The starting design is a 66-residue minibinder, two helices joined by a loop, and it has no reliably predicted position on its target, a YqeG family HAD IIIA-type phosphatase from the DPANN group. Every structure and binding outcome described here is computed rather than measured.

Target sequence, possibly a single domain: MSQSFNLDAVLYFPWVRFIKKSLAIPHFSVADISKIDPEKIKYYGFKGLIFDKDNTITAPYINKIHPTVLEAFSQFQSLYGDRIVIMSNSAGTKDDKDYEDAKKIESDLGIKVLRHDKKKPGGIAEVNEYFGCSPTELVMFGDRIFTDVVFGNRYGILTIHTALLTEEGDNKTAAKVRRYELPLIKKWIKRGVTPPYHEKYHPDICLESLI

Starting binder sequence: SKEEMKMIVIIIIFKLFFLMEILEEKVDKNEDGDDDDDDNARYKARIAILRRAVRKNMAILDRLNQ

Backbone model:
């Protein structure tokens, strides 16, 4: 168990870095989820939405929808109901003892928190089980490139990268990773690296792009 | 042993990634300044060879993990 390294996880970042750079490129990059048109998402046939929690819909460690995105998230909820889940690497994973953090988030927000044994960019099995549809009919929202965006692109999910909602309370490791990954993908985009093809990609999904 | 073979293969893969970083740095430098198209083509061809070597070694590692 502890003797068997997860070699896929150890080699996964260098593999994306050097072999499959397209996996790191989001289909859309926005300041926050209010820049995405939920009516267009629905119109183009997306059947489910996956949100990272911290700095995507809440401030870190706070179980309230951030005021900046409160109205926008309410619009997504009105259209998708129980076909919205939170998928977090800090809650609902094996590290979450008895899923206490996931249960608290669910109680506080009223939103399903997906339990997934493998952290992003793994964890597709539990997504498939919950939604029962093709991953190509799903949207992934997240602020982290090498977890959220790579997860979605790896499995054919439409990827929407969101910028930081707040620096307050932010994890120091996450901040260091963002300082590395954001300049890197900007350089790759400038050189013409594109996200994986997505059959439901349409530019009018995004109201205001950062890139 | 099987574990020794896995470690050797992992070391090879990381050495290949290190060489690719050096070559991509040279390509980055040329694209930011005046290009020498012949030199960039040579660096890119070497990068392609290294990518194939990474894929081969990843396949070996996958077999060793079965």

Each design edits the reference, meaning the best design so far. Residues belong to the binder unless identified as the target's.

## Design 1

What does I13Y+E21M do to the starting design?

Prediction: The pair is predicted to be neutral, so the start remains the reference. On the first helix, Y13 touches target L11 and hydrogen-bonds to its backbone, while M21 meets target F18, without an overall gain.

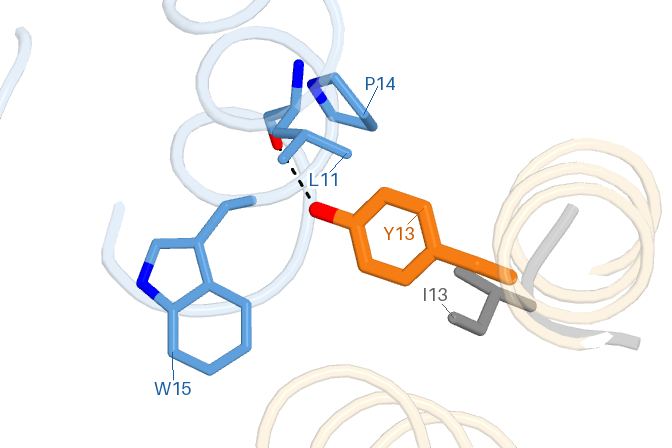
I13Y near target L11, P14 and W15, with the old side chain gray, the new one orange and target residues blue. In every panel, a dashed line is a polar contact in that particular model; the text goes by what most predictions agree on, which may be fewer bonds.

## Design 2

How does F17Y+E21F fare?

Prediction: The modelled interface improves greatly, making this the reference. The first helix now settles on the target, with Y17 against target P14, F18 and I19 and hydrogen-bonded to the backbone of target W15. F21 also rests on target F18. Aromatic rings probably suit this nonpolar patch, though neither edit can claim sole credit.

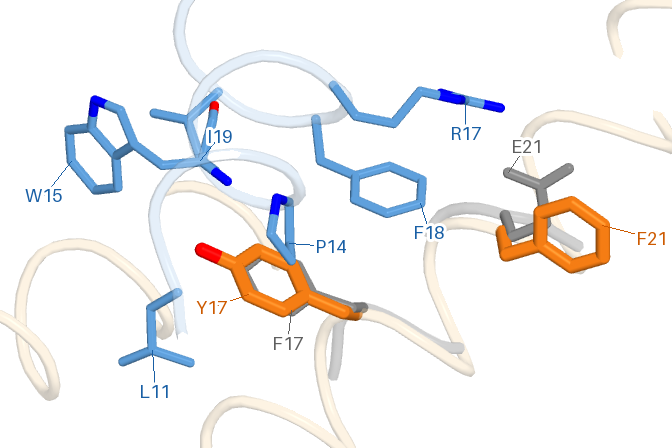
F17Y+E21F beside target P14, W15, F18 and I19.

## Design 3

What follows from F21L+E31K?

Prediction: These edits are predicted to be damaging and are dropped. L21 still reaches target F18, but in the loop, K31 loses the salt bridge E31 makes with target R191. Y17 and M20 also leave target I19, and D28 leaves target K187. The charge reversal, the missing ring or both could be responsible.

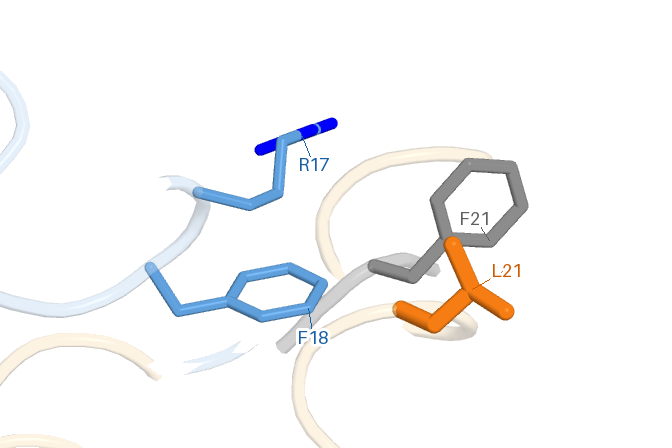
F21L beside target R17 and F18.

## Design 4

Does F21Y+D35G make a difference?

Prediction: It is predicted to be tolerated, and the reference stays. Y21 lies against target F18 as phenylalanine does, suggesting room for a hydroxyl. Loop position 35 has no lasting target contact either way.

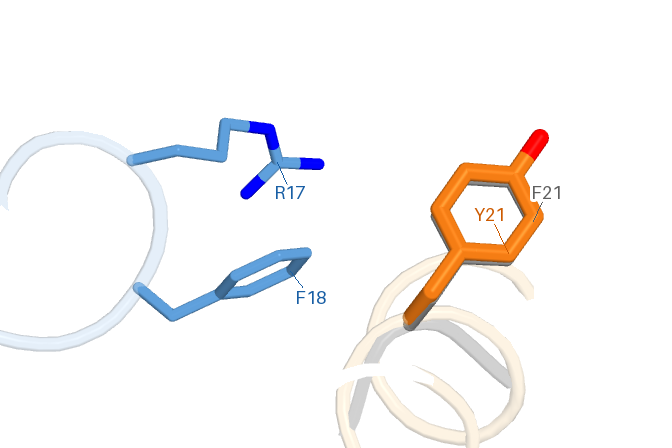
F21Y beside target R17 and F18.

## Design 5

What happens with E31D+V54M?

Prediction: The modelled interface deteriorates sharply, and neither edit is kept. In the reference, E31 pairs with target R191, and V54, on the second helix, sits against target W15 and I19. With a shorter acid and a longer nonpolar side chain, the binder has no dependable placement.

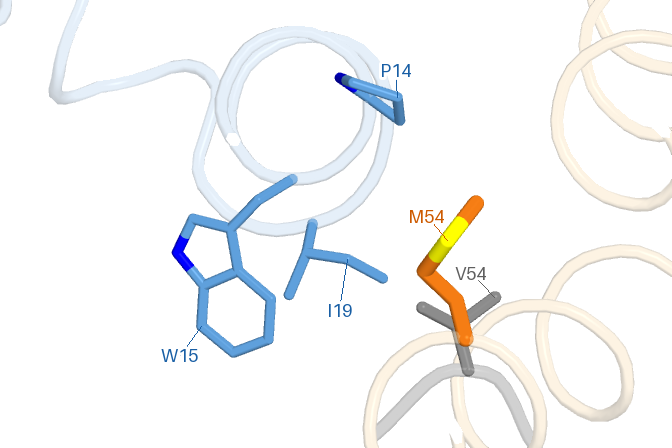
V54M near target P14, W15 and I19.

## Design 6

And with E3T+V54M?

Prediction: This pair is predicted to be strongly deleterious and is discarded. Placement again becomes uncertain. Since E3 has no stable target contact, suspicion falls on the shared V54M: methionine may be too long for valine's place against target W15 and I19.

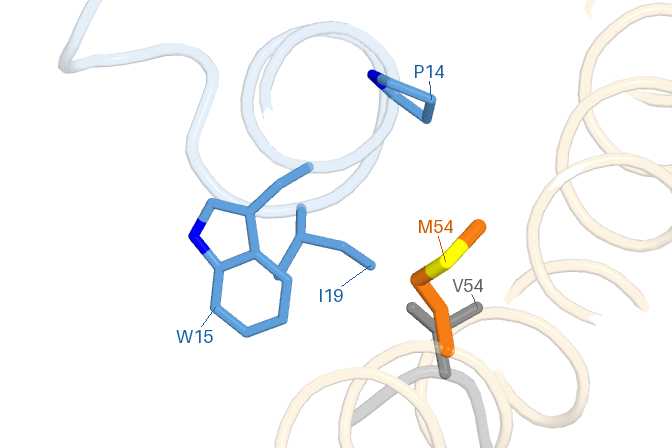
V54M alongside target P14, W15 and I19.

## Design 7

How does F14K+Y17F compare?

Prediction: The modelled interface deteriorates, so the reference stands. F14 touches target V10 and L11, whereas K14 keeps only the latter. F17 still covers the nonpolar patch but cannot hydrogen-bond to the backbone of target W15, and D28 loses target K187. Both the missing hydroxyl and a charge beside nonpolar residues are plausible costs.

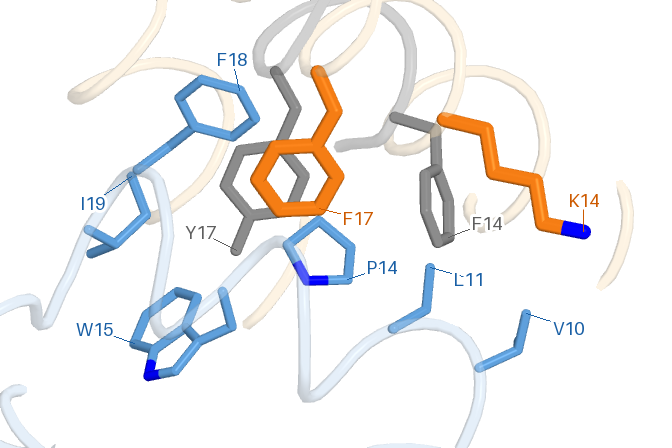
F14K+Y17F among target V10, L11, P14, W15, F18 and I19.

## Design 8

What is the effect of I10T+R51L?

Prediction: It is predicted to be severely damaging and is not retained. In the reference, I10 touches target F5, while R51 touches target I19 and hydrogen-bonds to the backbone of target F18. Threonine offers less nonpolar surface and leucine's side chain cannot form that bond; either might explain why the binder no longer docks convincingly.

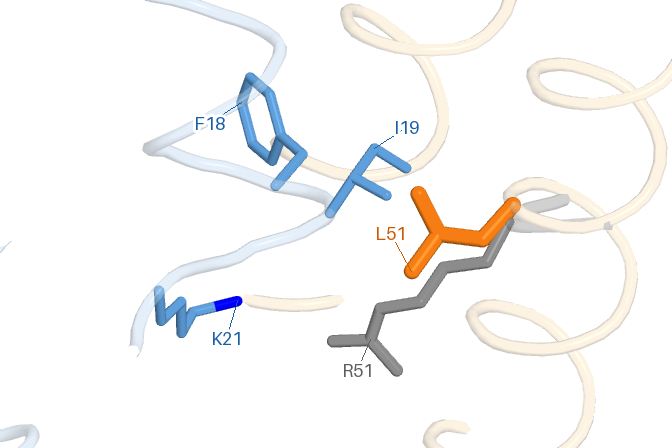
R51L laid onto the earlier design's pose, near target F18, I19 and K21.

## Design 9

Where does E31D+R55H lead?

Prediction: The modelled interface holds about level, leaving the reference in place. D31 keeps the salt bridge to target R191, further implicating V54M in design 5. H55 still contacts target W15 and I19, without arginine's positive charge near target K20. R51 gains a hydrogen bond to the backbone of target I19, while E24 loses touch with target F18.

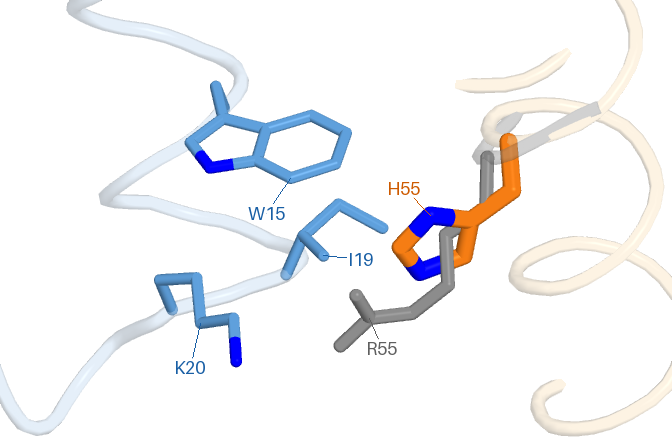
R55H near target W15, I19 and K20.

## Design 10

What comes of Y17W+M20V?

Prediction: The edits are predicted to be highly deleterious and are set aside. No clear binding position remains. Tryptophan may be too bulky to reproduce Y17's fit and its bond to the backbone of target W15, while valine shortens a side chain that touches target F18 and I19.

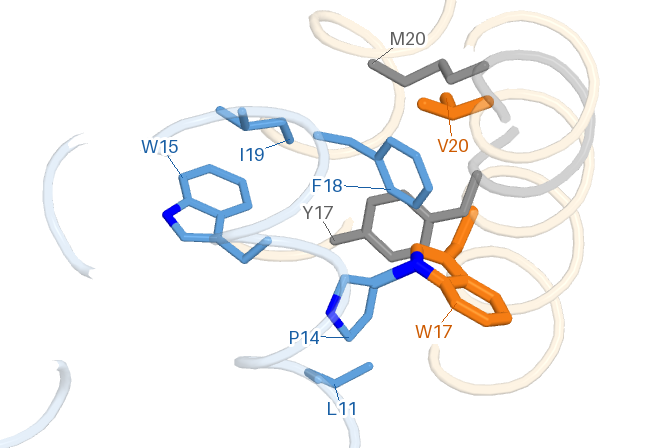
Y17W+M20V beside target P14, W15, F18 and I19.

## Design 11

How does the binder respond to Y17P+L61F?

Prediction: The modelled interface deteriorates greatly, and the reference is unchanged. The binder cannot be placed reliably. Proline removes Y17's ring and hydroxyl and tends to disrupt helices, making it the likelier cause. L61 only grazes target L11, although a larger residue there could also interfere.

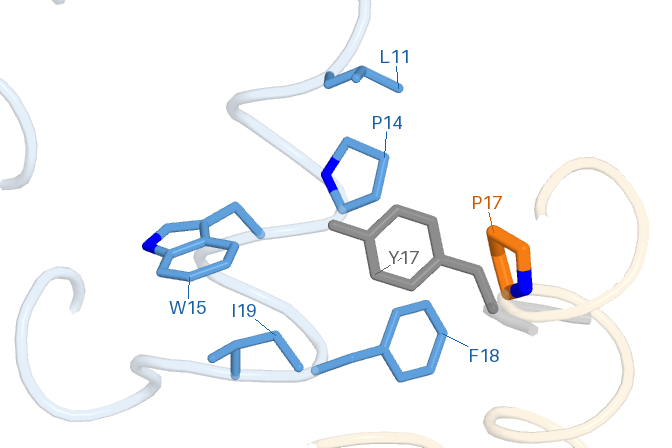
Y17P laid onto the earlier design's pose, near target P14, W15, F18 and I19.

## Design 12

What does K2R+M58Q change?

Prediction: The pair is predicted to be beneficial and becomes the reference. Position 2 makes no persistent target contact before or after. M58 touches target L7, L11 and W15, but Q58 keeps only the last, and Y17 and M20 lose target I19. These contacts do not explain the gain.

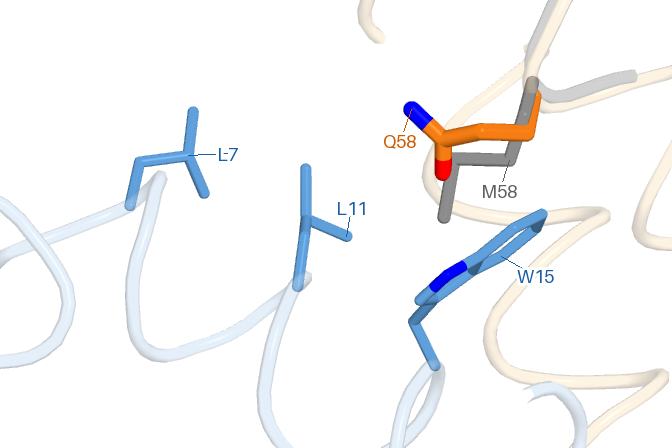
M58Q near target L7, L11 and W15.

## Design 13

What about Y17L+E24D?

Prediction: This combination is predicted to be very damaging and is dropped. The binder loses its defined position. Leucine lacks Y17's ring and hydrogen-bonding hydroxyl, and aspartate may be too short for E24's salt bridges with target R17 and K21. The two effects cannot be separated.

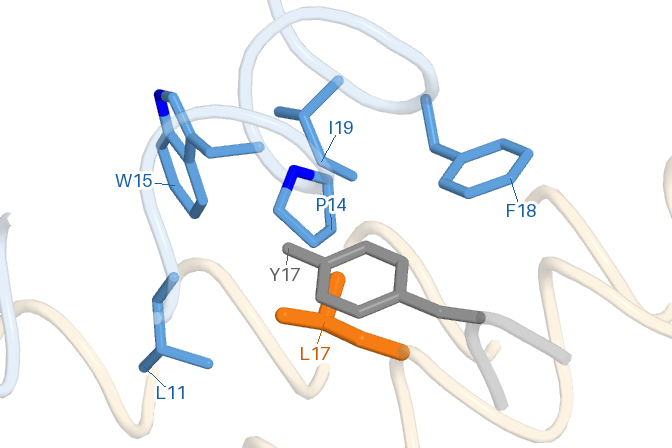
Y17L beside target P14, W15, F18 and I19.

## Design 14

Does M20V+F21Y shift the balance?

Prediction: The edits are predicted to be neutral and are not carried forward. Both positions keep contact with target F18. Y17 gains packing against target W15 and I19, while F14 loses target V10. Tolerance of valine here suggests Y17W is the larger problem in design 10.

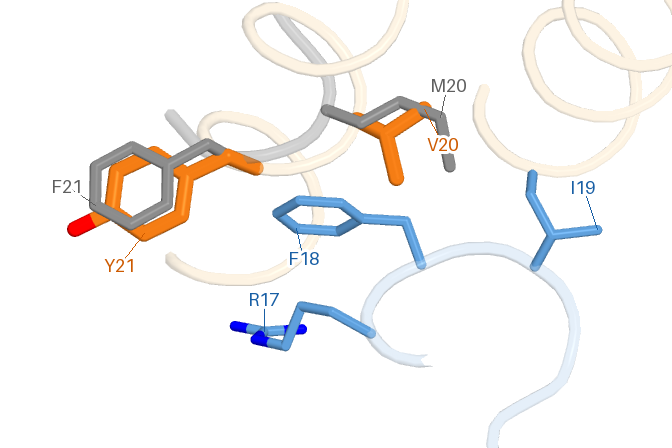
M20V+F21Y near target R17, F18 and I19.

## Design 15

How does F21R+L61I turn out?

Prediction: It is predicted to be deleterious, so the reference holds. R21 still meets target F18, while I61 gives up leucine's faint contact with target L11. A flexible, charged side chain may suit target F18 less than a ring does, though neither edit is tested alone.

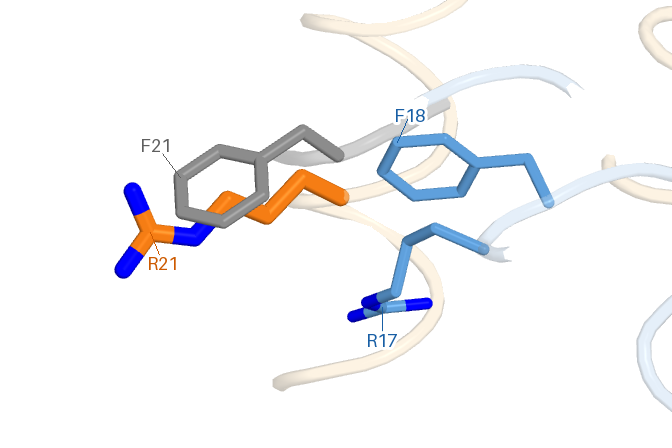
F21R beside target R17 and F18.

## Design 16

What results from M20I+R51Q?

Prediction: The pair is predicted to be advantageous and is kept. I20 stays against target F18. Q51 preserves the hydrogen bond to that residue's backbone and the contact with target I19, while removing a positive charge near target K21. F14 gains target P14 and Y17 regains target I19, though E24 loses target F18. Reduced repulsion, adjusted packing or both may account for the gain.

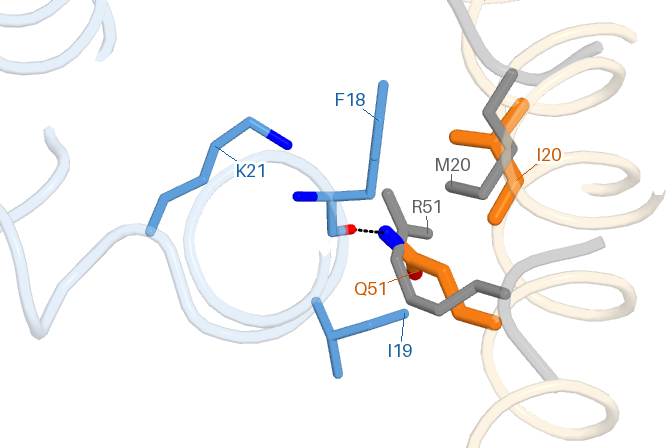
M20I+R51Q near target F18, I19 and K21.

## The overall best

Design 16 is the best, combining K2R+F17Y+M20I+E21F+R51Q+M58Q. Its interface is confidently modelled, and it is predicted to be far better than the start.

Final binder sequence: SREEMKMIVIIIIFKLYFLIFILEEKVDKNEDGDDDDDDNARYKARIAILQRAVRKNQAILDRLNQ

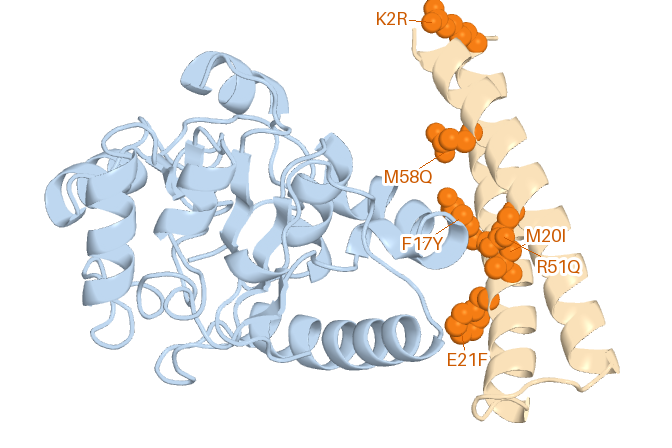
The final complex, with the target pale blue, the binder pale orange and side chains that differ from the start as orange spheres.

## What does this target want from a binder?

The predictions favor covering the nonpolar helical patch of target P14, W15, F18 and I19. Tyrosine at binder position 17 appears central, supplying both packing and a hydrogen bond to the target backbone. Around it, they favor phenylalanine at 14, phenylalanine or tyrosine at 21, a nonpolar residue such as isoleucine at 20, and compact valine at 54. Glutamine suits 51, where it hydrogen-bonds without a charge, and 58, beside target W15. Position 55 accepts arginine or histidine.

At the rim, the predictions favor acids facing the target's positive charges: E24 with target R17 and K21, D28 with target K187 and R191, and either acid at 31 with target R191.

They argue against replacing Y17, lengthening V54 to methionine, removing the hydrogen-bond donor at 51, or placing positive charge at 14, 21 or 31. Because every edit comes with a partner, these preferences for individual positions remain inferences.